# Reshaping a minibinder for a DUF306 domain-containing protein

The surface this binder covers is a patch of strands and neighbouring loops on a DUF306 domain-containing protein from Bacteroidota. It offers a phenylalanine ring, accessible backbone and several positively charged side chains. The binder is a helical protein of 66 residues. All structures and binding outcomes described here are computed, and none has been measured.

Target sequence: MRKHLTLIAAGILLFANSCNTVQNTNNNNNNTSQQNTMPENTVLGKKWKLIELNGKPVADKVNGKEPYLKLLKQDKEYRYEASGGCNGIGGNLKLTGFRVQFAQGMSTMMACEDMSIEQGLSKALIAADNYTVSKEGDVLSINKARMAPLARFRAVAE

Starting binder: DEEFRQAMREYLREAAEYAREEIGEGAEEFLRRFRRAARKHRFKDFEAYQRLFIEMYLEFEEELAQ

This is the structural model for those sequences.
């Protein structure tokens, strides 16, 4: 009989806002539109060149192609596009605060001379559950729990 | 410096909203613990600040599941 324990009935606090804020309307010019520093905005819309995978440097080109990741917002949904230097991979993405979850995606099915980076990148994306970025916003780390980064990327111009 | 402090403040605002949404009632206790720890810490860089938050959040989440 193992502990499975107690769920705390949470969630109440989020509602508190809704009730309180009704008086809102007069806050009208509620100029709290602060978006440029939200974590999600920091990583969206950039091309992220893969520079490290499982603690090892990645060559600038693999099979003549630059490995990369892009995180995209389309309407109210997030998606990703990636390449490990062979096939293109894309799929659904959940991005909330510091958490990230890459859904199993679709990929093309070419055979290339070096498949190792593509395979490692695909595994890293599926395993990841959080991310961090440098202060300059130019290095992205994809992580699992408290482990060393599964993959690291540098922002590059398209 | 000022850019660094601003980055931390804005990260915390977003991350705290996430914590409140995910764990609700316990989020304020977690945030009090985090703010206390962060005041005693000298962060080498912005990623260190993020790691402290994430690490403490995950530990707190485990406590709740226990």
């Amino acid at each position: 009989m193992r502990k499975h324990l107690t769920l705390i009935a949470a969630g109440i606090l989020l509602f508190a806002n809704s009730c309180n804020t009704v008086q809102n309307t007069n806050n009208n010019n509620n100029n709290t539109s602060q978006q440029n520093t939200m974590p999600e905005n920091t990583v969206l819309g950039k091309k992220w060149k893969l520079i490290e995978l499982n603690g090892k440097p990645v060559a600038d080109k693999v099979n003549g192609k630059e490995p990369y990741l892009k995180l995209l917002k389309q309407d109210k949904e997030y998606r990703y596009e990636a390449s490990g230097g062979c096939n293109g991979i894309g799929g659904n993405l959940k991005l909330t605060g510091f958490r990230v979850q890459f859904a199993q995606g679709m990929s093309t099915m070419m055979a290339c001379e070096d498949m190792s980076i593509e395979q490692g990148l695909s595994k890293a994306l599926i395993a990841a559950d959080n991310y961090t970025v440098s202060k300059e916003g130019d290095v992205l780390s994809i992580n699992k729990a408290r482990m060393a980064p599964l993959a690291r990327f540098r922002a590059v111009a398209e | 410096d000022e850019e660094f402090r601003q980055a931390m403040r804005e990260y915390l605002r977003e991350a705290a909203e996430y914590a409140r949404e995910e764990i609700g009632e316990g989020a304020e206790e977690f945030l009090r613990r985090f703010r206390r720890a962060a005041r005693k810490h000298r962060f080498k860089d912005f990623e260190a600040y993020q790691r402290l938050f994430i690490e403490m959040y995950l530990e707190f989440e485990e406590e709740l599941a226990q």

At the start, the binder's first and third helices meet target F98 and the strand through T132 and V133, and form salt bridges with target R99, K135 and R146. Each mutant is made from the incumbent, the best design so far, and compared with it. All mutations are in the binder.

## 1. Y11I/Y57L

Binder Y11 rests against target P39, and binder Y57 against target F98. What happens when both rings become smaller aliphatic side chains?

Result: The predicted effect is strongly negative, and the starting design stays. The mutant cannot be placed reliably on the target. Lost aromatic packing is a plausible cause, though the two mutations cannot be separated.

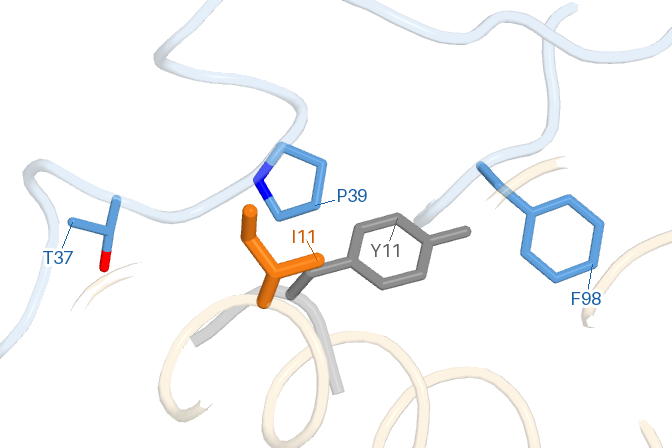
Y11I near target T37, P39 and F98, with the old side chain gray, the new one orange and target residues blue. Each close-up shows one of several predicted models, with close polar atoms joined by dashes; the text goes by what most predictions agree on, which may be fewer bonds.

## 2. G24I

Binder G24 lies in a loop and has no lasting contact with the target. How does isoleucine fare there?

Result: G24I is predicted to diminish binding greatly and is dropped. No dependable binding arrangement emerges. Glycine allows backbone angles that a branched residue resists, so the loop may need it to position the helices.

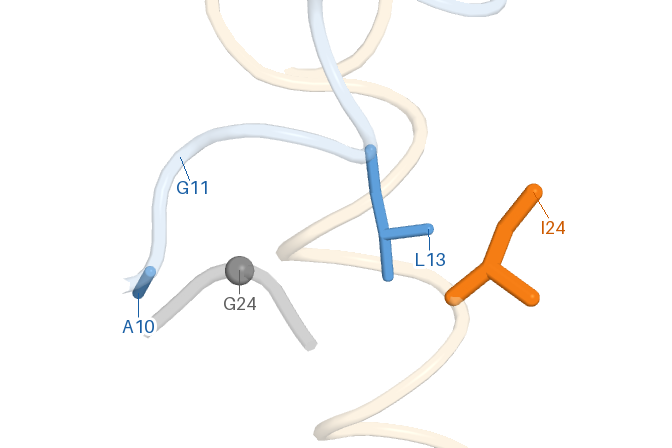
G24I with target A10, G11 and L13.

## 3. E10Q

Binder E10, in the first helix, touches target T37 and hydrogen bonds to it. Does removing its charge matter?

Result: Predicted binding is essentially unchanged, so the incumbent stays. The binder shifts and Q10 keeps no regular target contact, which suggests that the T37 interaction contributes little.

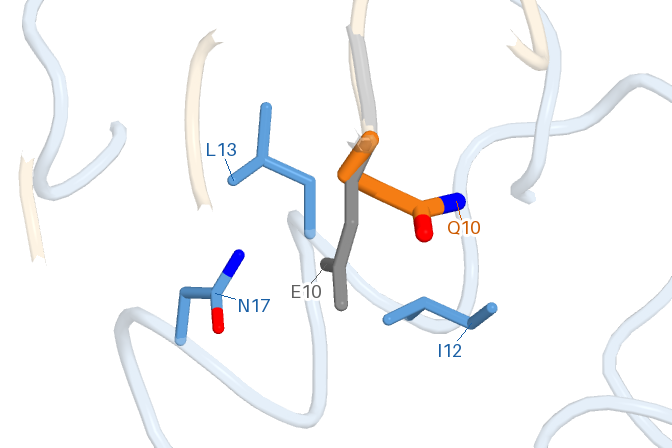
E10Q with target I12, L13 and N17.

## 4. E59D

Binder E59, in the third helix, forms a salt bridge with target R146. What does shortening it by one carbon do?

Result: This mutant is expected to be a much stronger binder and becomes the incumbent. D59 keeps the bridge, the binder shifts, and its E55 gains a hydrogen bond to the backbone of target R146. Some contacts with target K135, R99 and A145 are lost. The shorter acid may hold the arginine's loop in a better fit against the helix.

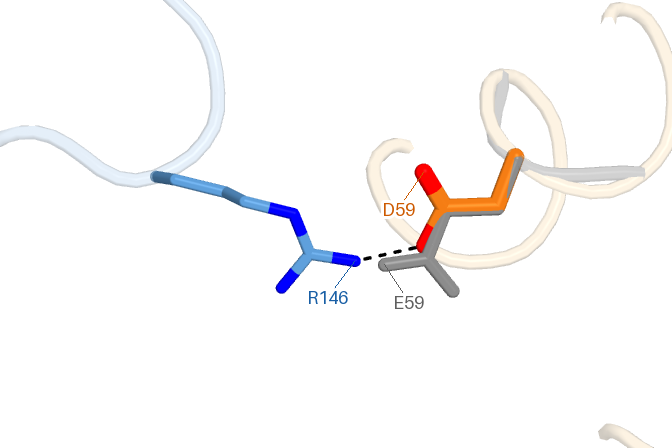
E59D beside target R146.

## 5. D59Y

Binder D59 now pairs with target R146. What if tyrosine takes its place?

Result: The predicted effect is strongly negative, and D59 is retained. Y59 finds no consistent partner, and binder E55 loses its backbone hydrogen bond as the binder moves. Losing the charge pair probably outweighs a new hydrogen bond from binder E47 to target S141.

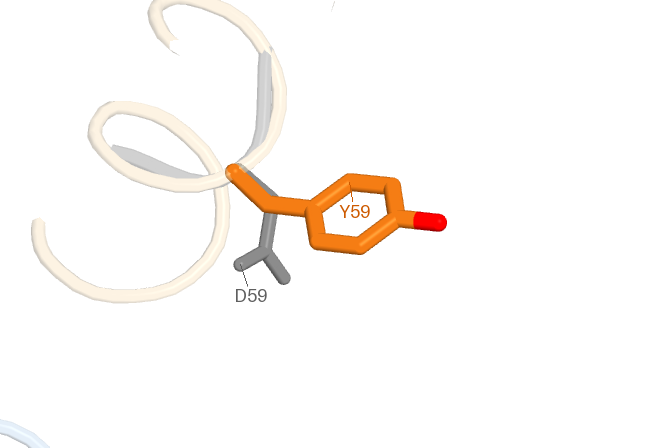
D59Y, with no target residue near enough to draw.

## 6. F4M

Binder F4, early in the first helix, only grazes target K135. Does a flexible methionine behave differently?

Result: The predicted effect is neutral, and the mutation is not adopted. M4 also just grazes K135, which may explain the indifference. The shifted binder adds a salt bridge from its D1 to target K135 and a contact from its E14 to target L7, without evident benefit.

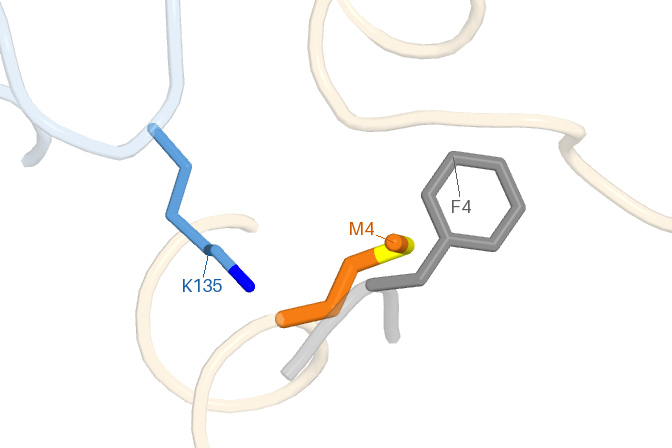
F4M beside target K135.

## 7. A7Y/E10L/D59W

Binder A7 touches target K135, binder E10 now has no regular partner, and binder D59 pairs with target R146. What follows from placing bulky, uncharged residues at all three?

Result: A far weaker binder is expected, so the incumbent holds. The modelled complex is too uncertain to read. Removing the acid at 59 is a likely contributor, given D59Y, but the other mutations may share the cost.

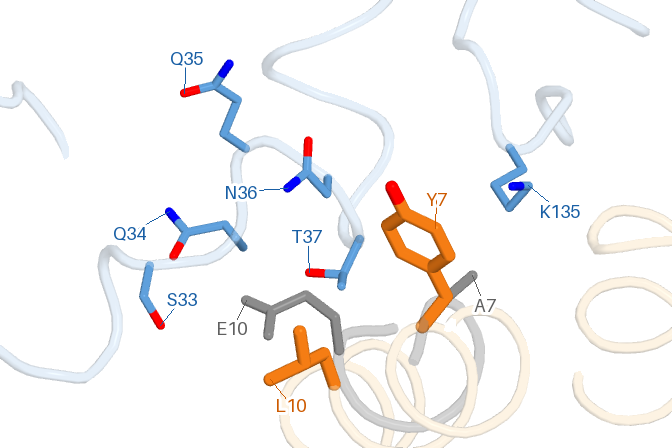
E10L and A7Y with target S33, Q34, Q35, N36, T37 and K135.

## 8. F53Y/D59E

Binder F53 lies against target F98, while binder D59 bridges to target R146. What comes of adding a hydroxyl to the ring and lengthening the acid?

Result: The pair is predicted to diminish binding and is set aside. Y53 still meets F98, but E59 disengages in the shifted complex, and binder E55 loses its backbone hydrogen bond. Reversing E59D could explain the decline, leaving the hydroxyl's effect unknown.

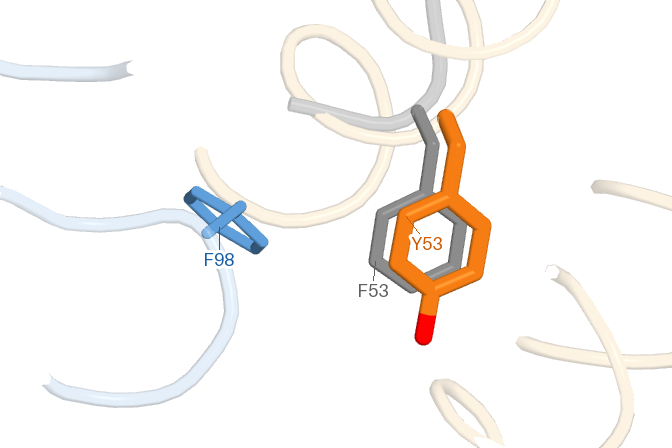
F53Y beside target F98.

## 9. Y57N

Binder Y57, in the third helix, leans on target F98. How does a small polar amide compare?

Result: Y57N is predicted to diminish binding sharply, and tyrosine stays. N57 still touches F98 and hydrogen bonds to target R99, and the repositioned binder gains hydrogen bonds to target S141 and the M147 backbone. These apparently cannot replace a broad ring against a hydrophobic neighbour.

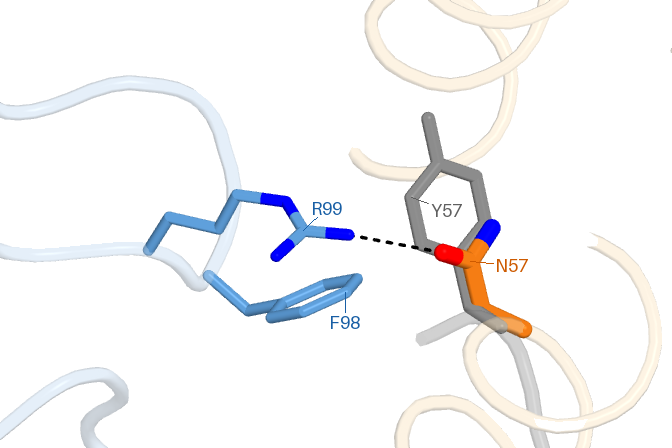
Y57N with target F98 and R99.

## 10. E14N/I54M

Binder E14 has no persistent target contact, whereas binder I54 sits against target F98 and N130. What do asparagine and methionine, respectively, do here?

Result: The predicted effect is large and negative, and neither mutation is kept. No trustworthy placement is found. Compact, branched isoleucine may fit beside F98 better than flexible methionine, but asparagine could also destabilize the first helix.

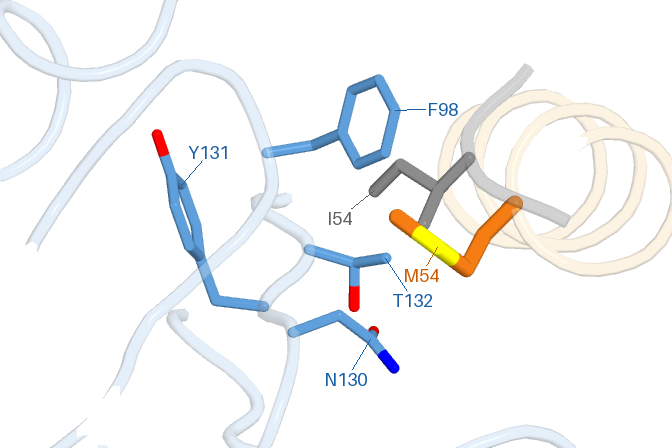
I54M with target F98, N130, Y131 and T132.

## 11. A15M/E17P/Y18F

In the binder's first helix, A15 has no regular partner, E17 touches target L5, and Y18 covers target T96, G97 and F98. What happens with a longer side chain at 15, proline at 17 and no hydroxyl at 18?

Result: The combination is predicted to boost binding, and all three mutations are carried forward. M15 reaches target P39, G97 and F98, F18 covers target T96 through R99, and P17 has no stable target contact. The binder shifts, and its E22 gains a salt bridge with R99, although its E55 loses the backbone hydrogen bond. Fuller hydrophobic cover around F98 is a plausible reason, but no single mutation can be credited.

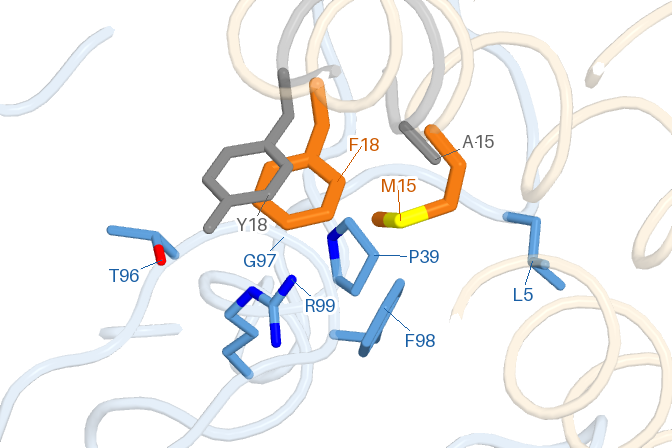
Y18F and A15M with target L5, P39, T96, G97, F98 and R99.

## 12. Q50W

Binder Q50 touches target T132 and hydrogen bonds to the backbone of target V133. What does tryptophan do against this strand?

Result: The mutant is expected to be a much weaker binder and is discarded. Its position on the target is unresolved. The large ring probably cannot reproduce the amide's hydrogen bond, and it may crowd the strand.

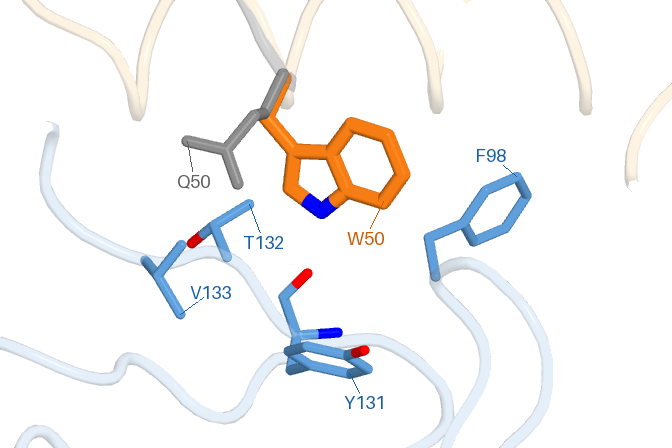
Q50W with target F98, Y131, T132 and V133.

## 13. F4M/G26H

Binder F4 brushes target K135, and binder G26, in the second helix, has no sustained target contact. What is the effect of methionine and histidine together?

Result: The predicted effect is positive, making this the incumbent. M4 remains marginal and H26 does not engage the target, while binder E47 gains a hydrogen bond to the backbone of target S134. The mutated residues' contacts do not explain the gain. Replacing glycine may steady the helix, although F4M was neutral alone only in an earlier design and could contribute here.

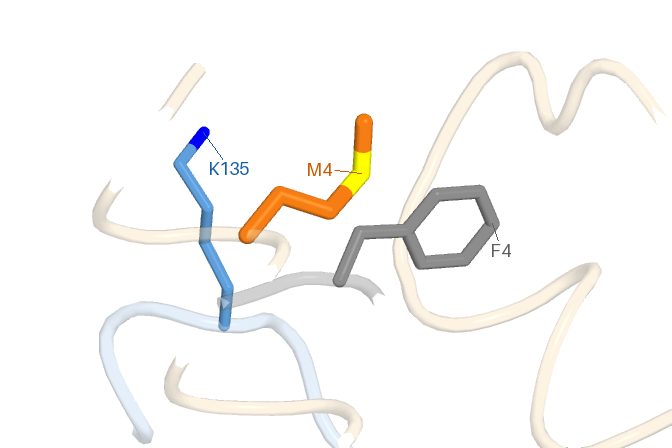
F4M next to target K135.

## 14. M15H/Y57L

Binder M15 contacts target G97 and F98, and binder Y57 also meets F98. How do histidine at 15 and leucine at 57 compare?

Result: Together they are predicted to diminish binding greatly, so the incumbent remains. Both still touch F98, and H15 reaches target P39, but binder F18 loses its contact with F98. Poorer hydrophobic cover there may outweigh new salt bridges to target K135 and R152.

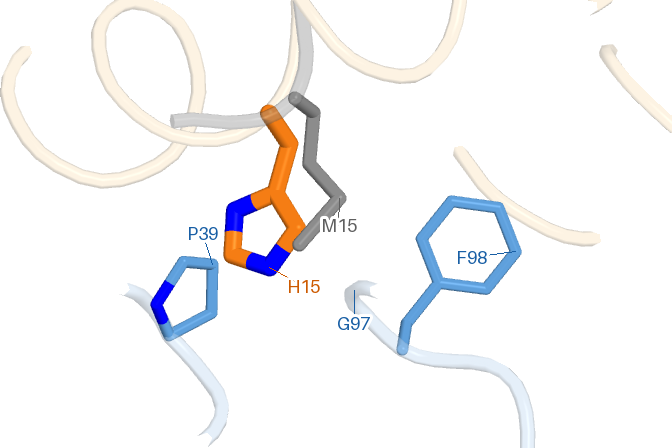
M15H with target P39, G97 and F98.

## 15. D1A/D59E

Binder D1, at the chain's tip, skims target K135, and binder D59 pairs with target R146. What if the first acid is removed and the second lengthened?

Result: A far weaker binder is expected, and both aspartates stay. A1 has no regular target contact, and E59 makes only glancing contact with R146. This fits a preference for the shorter acid at 59, though a cost from D1A cannot be excluded.

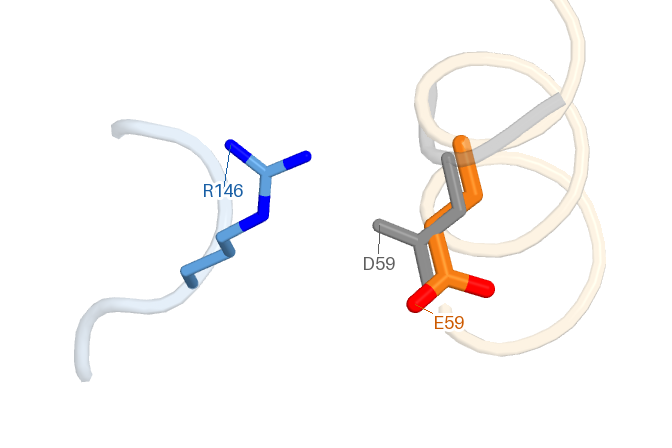
D59E beside target R146.

## 16. E3D/A7E/E62Q

Binder E3 and A7 touch target K135, with E3 also near the like-charged target E136, and binder E62 lightly contacts target R146. What does rearranging these acids do?

Result: The predicted effect is negative, and the mutant is not kept. D3 only brushes K135, E7 touches it without a salt bridge, and Q62 disengages. Binder E47 trades its hydrogen bond to the target S134 backbone for links to target S141 and R152. A looser fit around the K135 loop may be responsible.

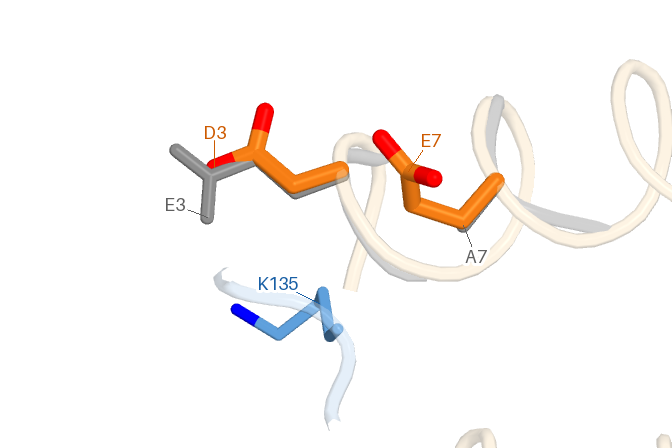
E3D and A7E beside target K135.

## 17. E22K/F46W/E47V

Binder E22 pairs with target R99, binder F46 touches target V133 and K135, and binder E47 lies along target V133 and S134, hydrogen bonding to the latter's backbone. What follows from a charge reversal, a larger ring and a valine?

Result: These mutations are predicted to diminish binding severely and are dropped. No reliable complex is obtained. Lysine could repel R99, tryptophan could crowd the strand, and valine's side chain cannot hydrogen bond, but their shares are unknown.

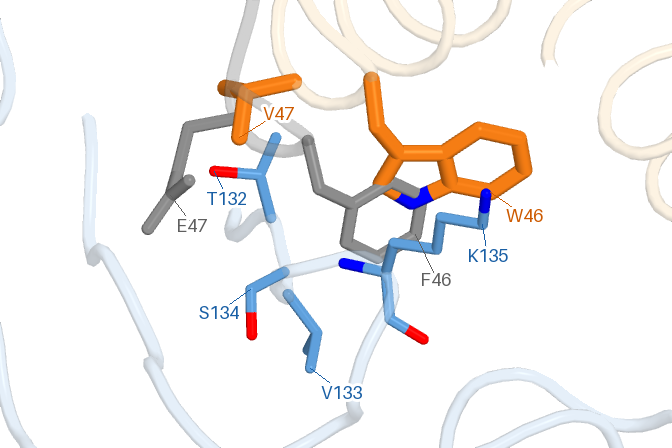
F46W and E47V with target T132, V133, S134 and K135.

## 18. E61Q

Binder E61, in the third helix, forms a salt bridge with target R99. How does the matching amide fare?

Result: Binding is expected to stay about the same, and the incumbent is retained. Q61 hydrogen bonds to R99, while binder E47 loses its bond to the target S134 backbone. A neutral partner seems sufficient at 61, perhaps because binder E22 still supplies a countercharge.

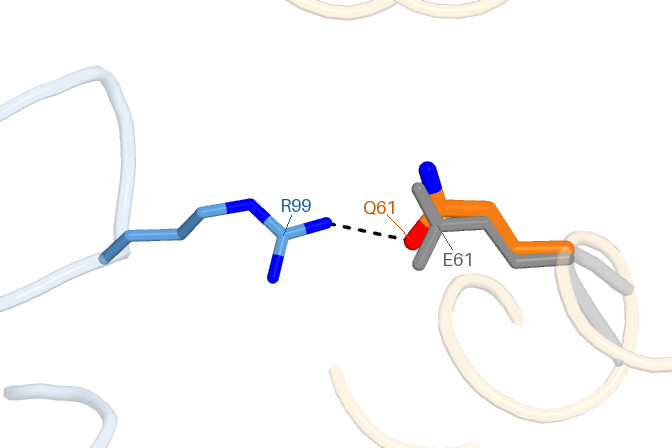
E61Q beside target R99.

## 19. F18Q/F53M

Binder F18 spans target T96 through R99, and binder F53 meets target F98. What happens when glutamine and methionine replace these rings?

Result: The predicted effect is strongly negative, and both phenylalanines stay. The binder shifts, Q18 only skims target T96 and G97, and M53 keeps no lasting target contact. Lost aromatic packing around F98 is the likely cause.

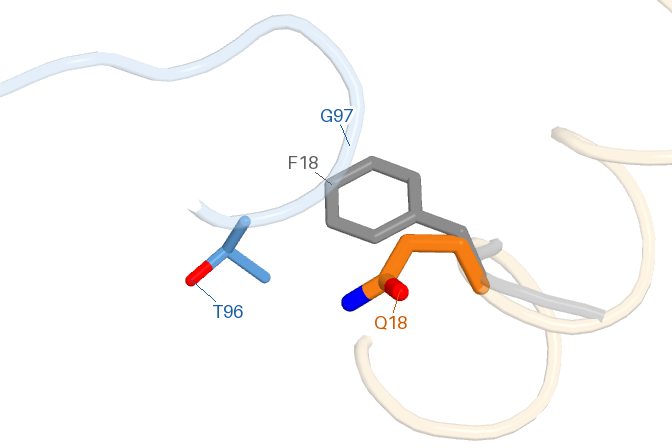
F18Q with target T96 and G97.

## The overall best design

The last incumbent, from mutant 13, carries F4M/A15M/E17P/Y18F/G26H/E59D. It is expected to be a much stronger binder than the start, and its interface is modelled with confidence.

Final binder: DEEMRQAMREYLREMAPFAREEIGEHAEEFLRRFRRAARKHRFKDFEAYQRLFIEMYLDFEEELAQ

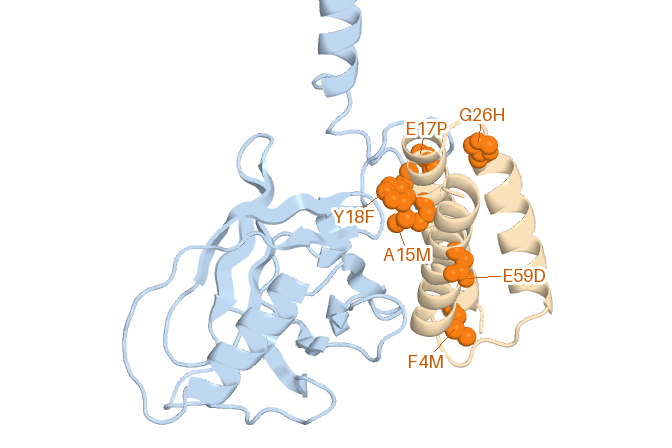
The whole final complex, with the target pale blue, the binder pale orange and side chains that differ from the start as orange spheres.

## What does this target want from a binder?

The predictions favor broad hydrophobic cover around target F98, supplied by binder M15, F18, F53, I54 and Y57. The case for a ring is clearest at 57, since the others change only in combinations. Along target T132 to K135, they favor glutamine at binder position 50, where a slim amide reaches the backbone, accompanied in the best design by F46 and E47.

Opposite target R146, the predictions favor aspartate at binder position 59 over glutamate or an aromatic residue. Target R99 pairs with binder E22 and E61, though an amide serves about as well at 61.

The predictions argue against smaller or more polar replacements for the rings around target F98, even when hydrogen bonds or salt bridges appear in exchange. They also disfavor tryptophan at binder position 50, isoleucine in place of the loop glycine at 24, and giving up the short acid at 59.